The target is cytidine deaminase: MEELDVDKAEKADVHRGGSLAGSRHDSGAQPVDWAALEEAAAAAMKNAYAPYSKFPVGAAALTGDGRIVSGCNVENASYGLTLCAECVLVGELQMTGGGLLRAFYCVDGEGTVLMPCGRCRQLLYEFSAPGMQLMTSRGIKTMDQVLPDAFGPEHLEETR

The starting minibinder is: NKLTEGQKQMARDMYNDAMFEMNMHIDAVNAGKLGEAQEREALRRIAQAFAIMRFLYRLLMAQ

Here is the predicted structure of the unmutated complex.
Amino acid sequence: MEELDVDKAEKADVHRGGSLAGSRHDSGAQPVDWAALEEAAAAAMKNAYAPYSKFPVGAAALTGDGRIVSGCNVENASYGLTLCAECVLVGELQMTGGGLLRAFYCVDGEGTVLMPCGRCRQLLYEFSAPGMQLMTSRGIKTMDQVLPDAFGPEHLEETR
Amino acid sequence: NKLTEGQKQMARDMYNDAMFEMNMHIDAVNAGKLGEAQEREALRRIAQAFAIMRFLYRLLMAQ
């Protein structure tokens, strides 16, 4: 069983993406490695550009095929151009092969877990796999628990 | 502080066991069928498993 080789996972650049060897007969979802996600979020936070708020944020997520994707906030003096960490994370998701997210972790500069704001919850919802989990200050919640009755792509397909 | 290869393998096994246990309790909480006392215990077990994973993650990464 070669899954979750921590030495290999840590030495294989977290931002590289890509799935582990996936030809196993085990079709069940891999357990979520919450410690790896926490560390990836903290590493991403250290790259934040937040000179105006002084509030760096880092986020990391696990994809369905086993990649860890991450992002940090990138502020702009023109306020409407600021990129949240979740936005940057979704950009990396698409740049590294796309797919859906199974788990999410977001931290501030002190390592304290953050909840995405409502806008970012809607952003993550569009890329969420069924049963996607988020670390929160009150425990691990599902996307449906943090954004009930979300608007999604299926609603556009129904109205076409 | 270097671990032997046998000690590293033991740490990886413990890490994976804690991860499995953490995920199992998360699934139980999210299924919504636990009583209040059972849910509090599951949350406690999740926190304990996560603490073990954090420690072992950092230990193995320092090798």

The site combines a target loop (P31, V32, D33), the following helix (W34 to E39) and nearby strands bearing Y105, M135 and I140. Two binder helices cover it. All structures and outcomes are computed rather than measured, with each substitution's effect inferred from a predicted interface. Substitutions are always in the binder, and each design builds on the working design, the best so far.

## Design 1

Problem: My budget covers only predicted improvements. Does F to Y at position 20 with H to Y at position 25 qualify?

Solution: It qualifies; predicted binding rises, and this becomes the working design. Neither first-helix position had a steady target contact. Y20 now rests against target P31, which may help, although Y25 could contribute indirectly.

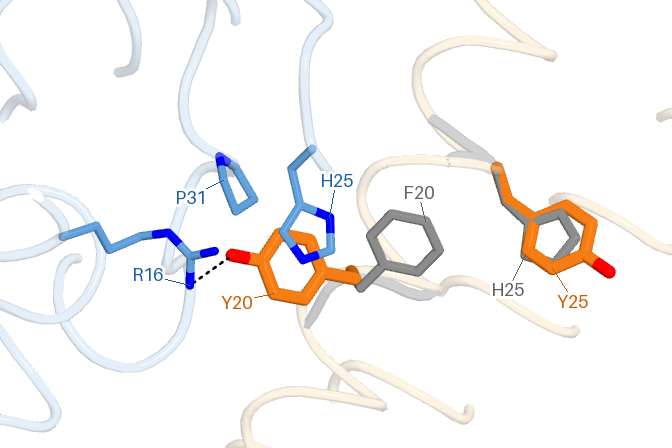
Binder Y20 and Y25 with target R16, H25 and P31, showing old side chains in gray, new in orange and target residues in blue. Throughout, dashed lines are the polar contacts of just the one model drawn; the text counts only contacts that most of the models share.

## Design 2

Problem: Are R to E at position 12 and D to E at position 17 expected to make the binder stick better?

Solution: Yes, predicted binding improves, and both are kept. The binder shifts, and position 12 trades a salt bridge with target D5 for glancing contact with target M1 and H15. Position 17 stays off the interface. These contacts do not explain the gain.

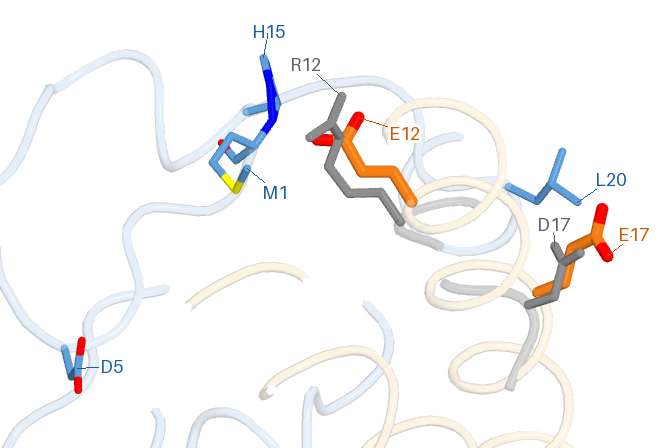
Binder E12 and E17 with target M1, D5, H15 and L20.

## Design 3

Problem: Is predicted binding lower or higher after K to R at position 8 and Y to D at position 20?

Solution: Much lower, so both are dropped. Neither first-helix residue steadily touches the target in the working design, and the variant cannot be placed reliably, leaving the cause unclear.

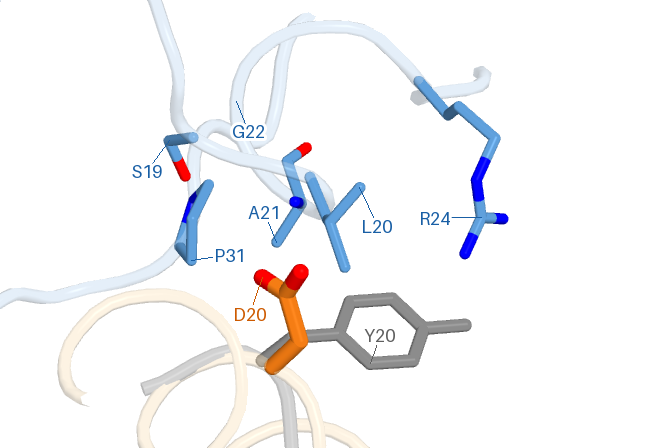
The substitution to D20, with target L20, R24 and P31.

## Design 4

Problem: Are E to R at position 12, Y to F at position 20 and R to D at position 54 a predicted improvement?

Solution: No, a large step backward, and none is kept. The binding geometry becomes uncertain. On the second helix, D54 would turn a salt bridge with target E38 into repulsion, but the two reversions may also matter.

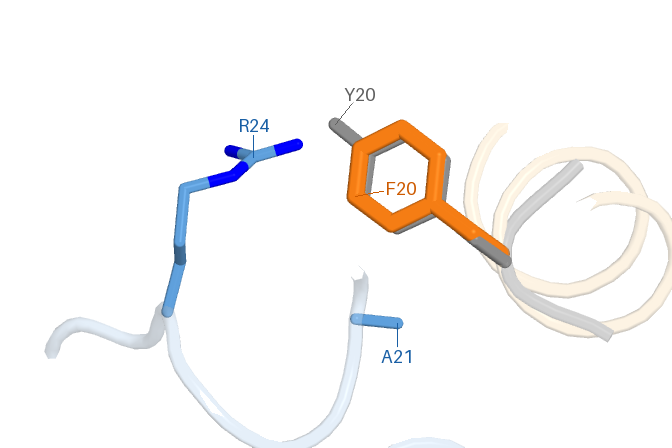
The substitution to F20, with target A21 and R24.

## Design 5

Problem: Does M to I at position 22 with F to Y at position 50 earn a place in my budget?

Solution: It doesn't; predicted binding falls sharply, with no dependable placement. In the working design, M22 meets target W34, while F50 sits among target W34, A35, Y105 and M135. A branched side chain or added hydroxyl may disturb this hydrophobic cluster.

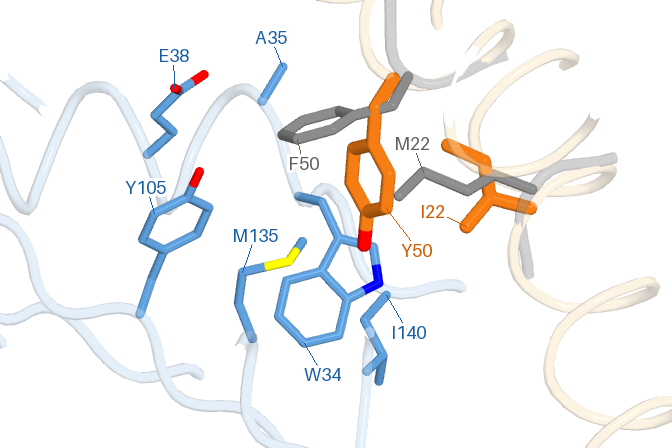
Binder I22 and Y50 with target W34, Y105 and M135.

## Design 6

Problem: In your view, would Y to H at position 15 and Y to M at position 20 help the binder stick?

Solution: No, predicted binding is far worse, and both are discarded. Y15 lies against target D33 and A35 and hydrogen-bonds to D33, whereas Y20 has no steady partner. The shorter histidine may not reach, though the variant's geometry is too uncertain to tell.

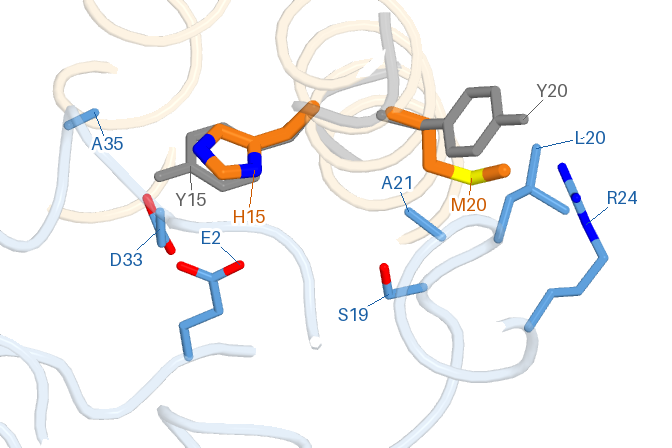
Binder H15 and M20 with target R24, D33 and A35.

## Design 7

Problem: Is modelled binding lower or higher after M to Y at position 24, I to V at position 26 and Q to E at position 38?

Solution: Higher, and all three carry forward. The binder shifts, and Y24 reaches target L4, where M24 had no partner. The smaller V26 keeps target I140 but loses W34, and binder position 38 remains out of contact. The new aromatic packing may outweigh that loss.

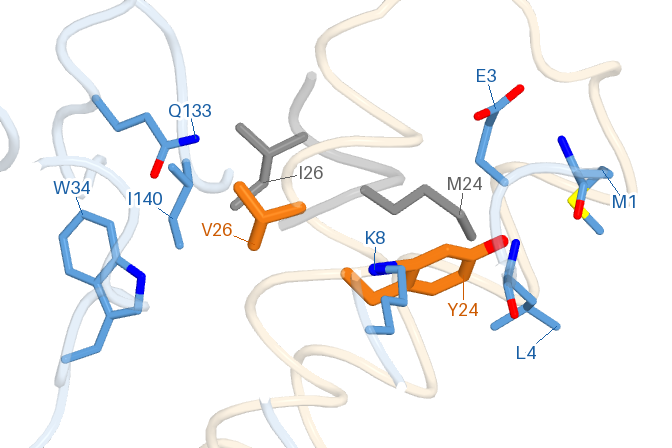
Binder Y24 and V26 with target L4, W34 and I140.

## Design 8

Problem: Are F to Y at position 50 and Y to L at position 57 predicted to improve on the working design?

Solution: No, a step backward, so neither stays. In a shifted pose, Y50 adds hydrogen bonds to target E38 and Y105, and binder M61 reaches target E39. However, L57 touches only target A35, where Y57 also covered A36 and E39. The new bonds may not repay the lost packing.

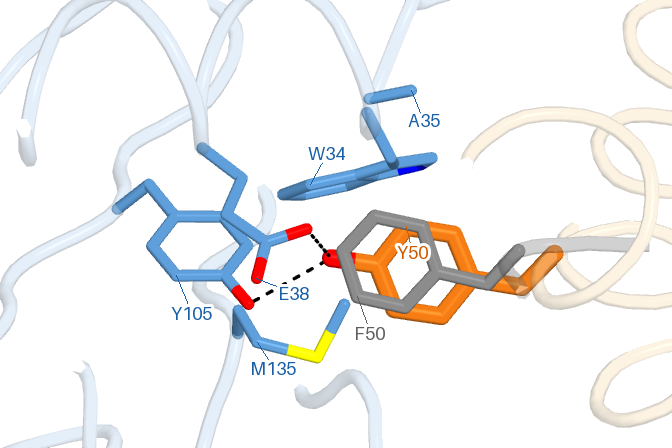
The substitution to Y50, with target W34, E38 and Y105.

## Design 9

Problem: Do Y to R at position 15, E to Y at position 38 and F to I at position 50 qualify for my budget?

Solution: They don't; predicted binding drops steeply, and no clear pose emerges. Binder position 38 had no steady contact, so suspicion falls on losing the rings that cover target D33 (Y15) and W34 (F50).

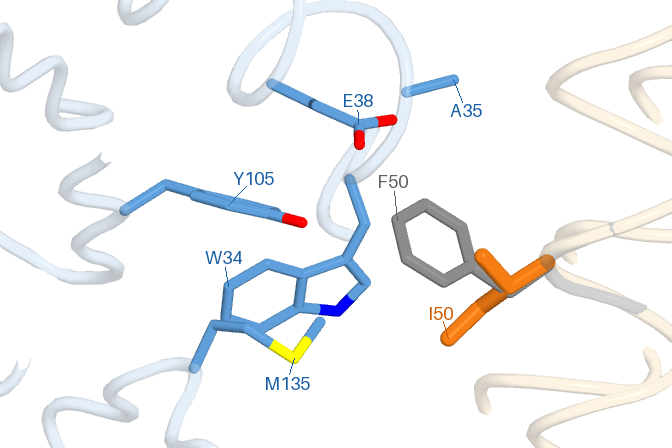
The substitution to I50, with target W34, Y105 and M135.

## Design 10

Problem: Should D to E at position 13, F to W at position 50 and R to E at position 58 make the binder stick better?

Solution: No, predicted binding worsens, and the working design stands. The pose shifts, with W50 keeping the partners of F50 and adding target E38. Position 13 remains out of contact. E58 replaces a salt bridge to target E39 with a nearby like charge, a plausible cause.

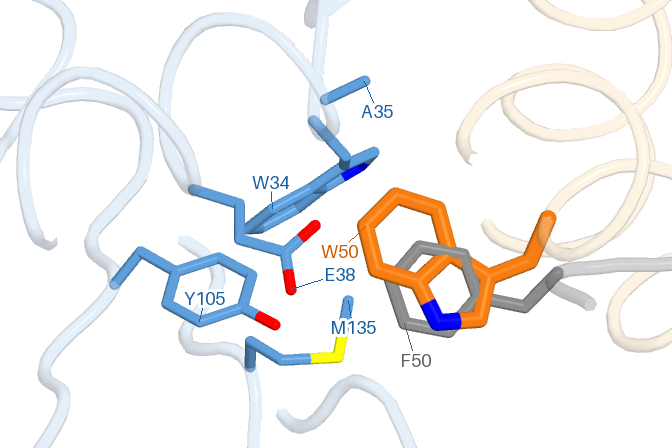
The substitution to W50, with target W34, E38 and M135.

## Design 11

Problem: Is computed binding lower or higher after N to D at position 23 and Y to L at position 24?

Solution: Far lower, with no trustworthy pose, and both are dropped. N23 lies against target P31 and V32 and hydrogen-bonds to the V32 backbone. Aspartate lacks the amide's hydrogen-bond donor, which may matter, as may removing the Y24 ring from target L4.

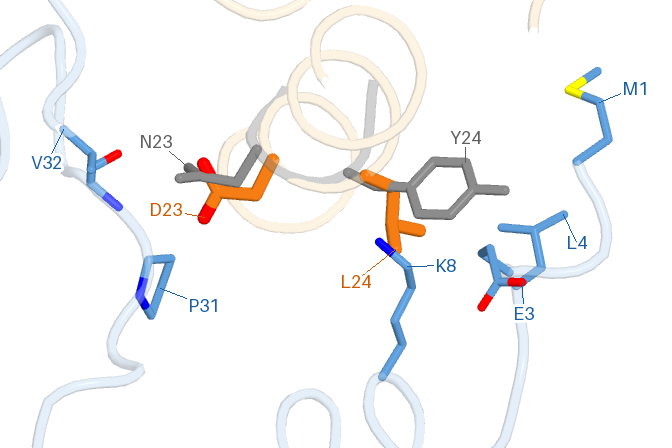
Binder D23 and L24 with target L4, P31 and V32.

## Design 12

Problem: Is M to E at position 53 with Y to E at position 57 a predicted improvement?

Solution: No, a major setback, and neither is retained. M53 covers target D33 and A35, and Y57 covers target A35, A36 and E39. The new placement is unresolved, but glutamates would probably sacrifice packing and repel this acidic surface.

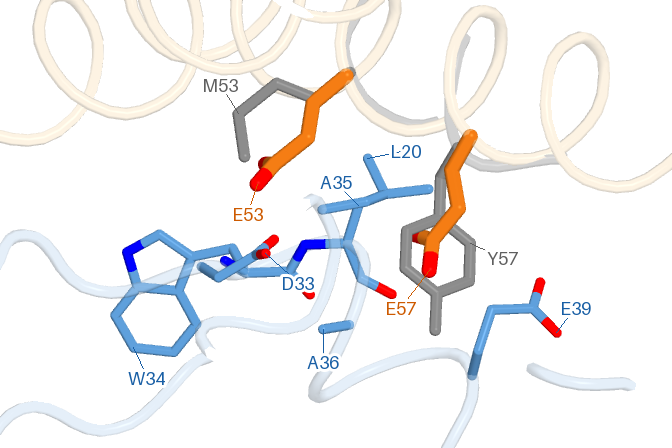
Binder E53 and E57 with target D33, A35 and E39.

## Design 13

Problem: Do N to L at position 16, F to L at position 50 and Y to M at position 57 merit my budget?

Solution: They don't; predicted binding is much weaker, and the pose is unreliable. N16 had no steady contact. Leucine and methionine remain hydrophobic but may not replace the broad rings of F50 and Y57 along the target helix.

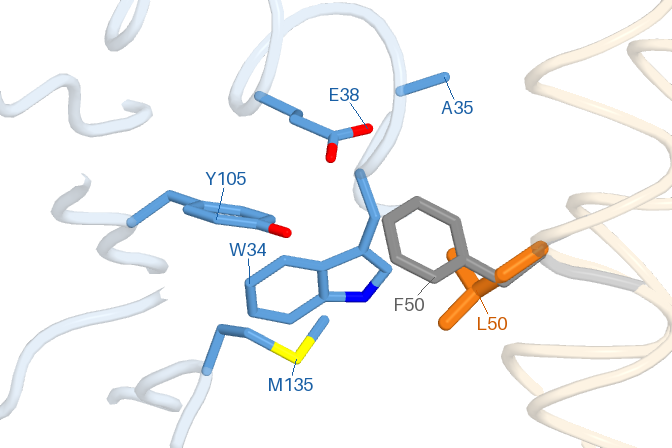
The substitution to L50, with target W34, A35 and M135.

## Design 14

Problem: Would you expect N to L at position 30 and L to Q at position 43 to strengthen binding?

Solution: Yes, predicted binding improves, and both join the working design. N30 touched only target T142; in a shifted pose, L30 also reaches Q133, K141 and I140. This broader packing may outweigh a lost hydrogen bond between binder D27 and target Q133. Position 43 stays off the interface, though an indirect effect is possible.

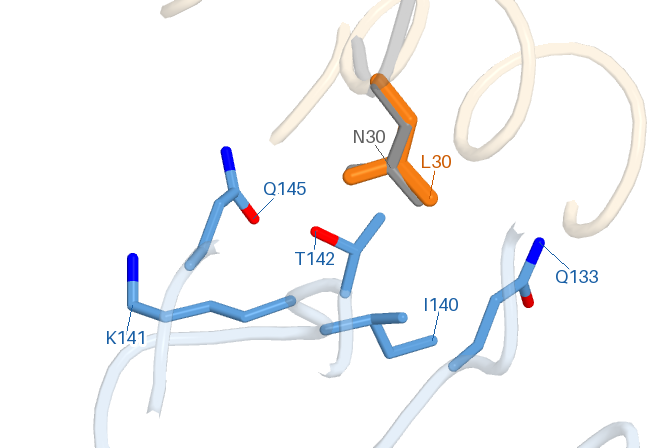
The substitution to L30, with target Q133, I140, K141 and T142.

## Design 15

Problem: Is predicted binding lower or higher after N to I at position 23 and R to K at position 54?

Solution: Much lower, without a reliable pose, so neither is kept. Isoleucine's side chain cannot hydrogen-bond to the target V32 backbone. Lysine preserves the charge but may bridge to target E38 less well.

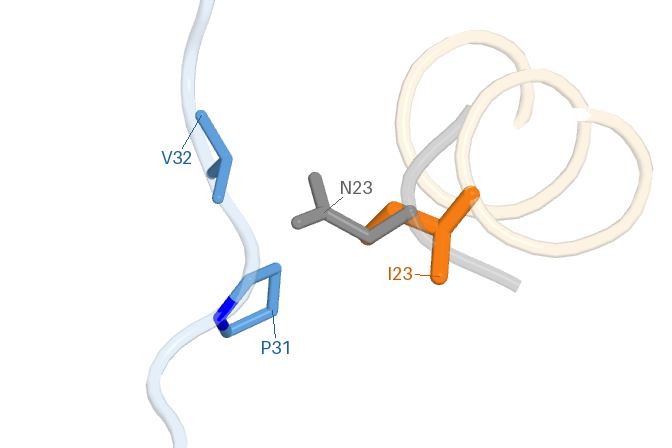
The substitution to I23, with target P31 and V32.

## Design 16

Problem: Are M to W at position 19 and Y to F at position 57 predicted to beat the working design?

Solution: No, they fall far behind and are discarded. The variant's placement is uncertain. Tryptophan may crowd target P31, V32 and D33, where flexible M19 fits, while F57 lacks the hydroxyl of the tyrosine beside target A35, A36 and E39.

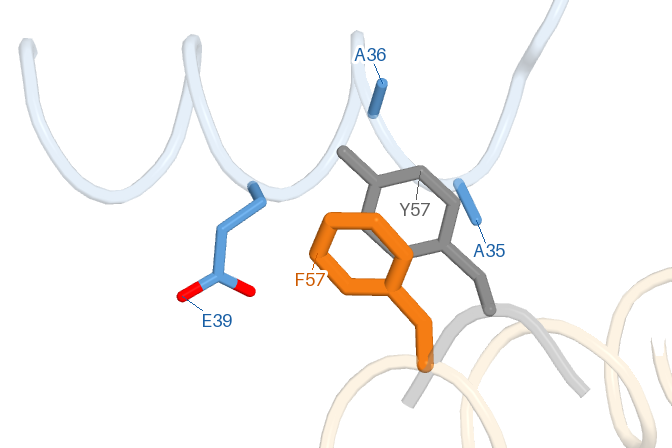
The substitution to F57, with target A35, A36 and E39.

## What the target wants

The best design, predicted to bind far better than the start, combines the substitutions of designs 1, 2, 7 and 14: NKLTEGQKQMAEDMYNEAMYEMNYYVDAVLAGKLGEAEEREAQRRIAQAFAIMRFLYRLLMAQ

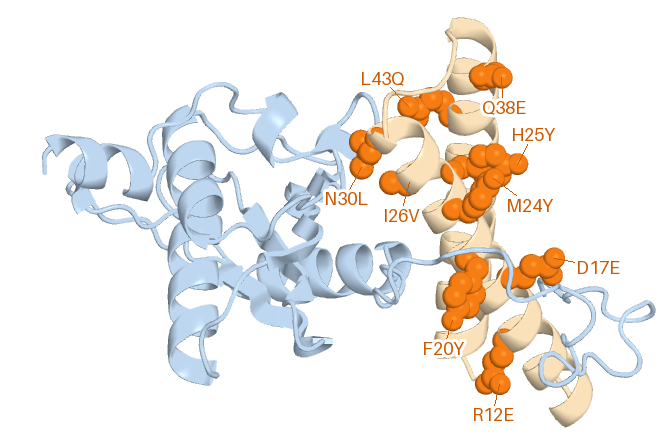
The final complex, with the target pale blue, the binder pale orange and substituted side chains as orange spheres.

Along the target loop, the predictions favor a hydrogen-bonding ring at binder position 15, flexible methionine at 19 and an amide at 23. Around target W34 and the strands, they favor hydrophobic M22, V26, L30 and F50. Along the acidic target helix, they favor nonpolar M53, aromatic Y57 and positive R54. Tyrosines at 20 and 24 may add peripheral packing.

The predictions discourage acidic residues at binder positions 53, 54, 57 and 58, and every design replacing Y15, N23, F50 or Y57 fares worse. Because the substitutions always come in groups, each single-position preference remains an inference.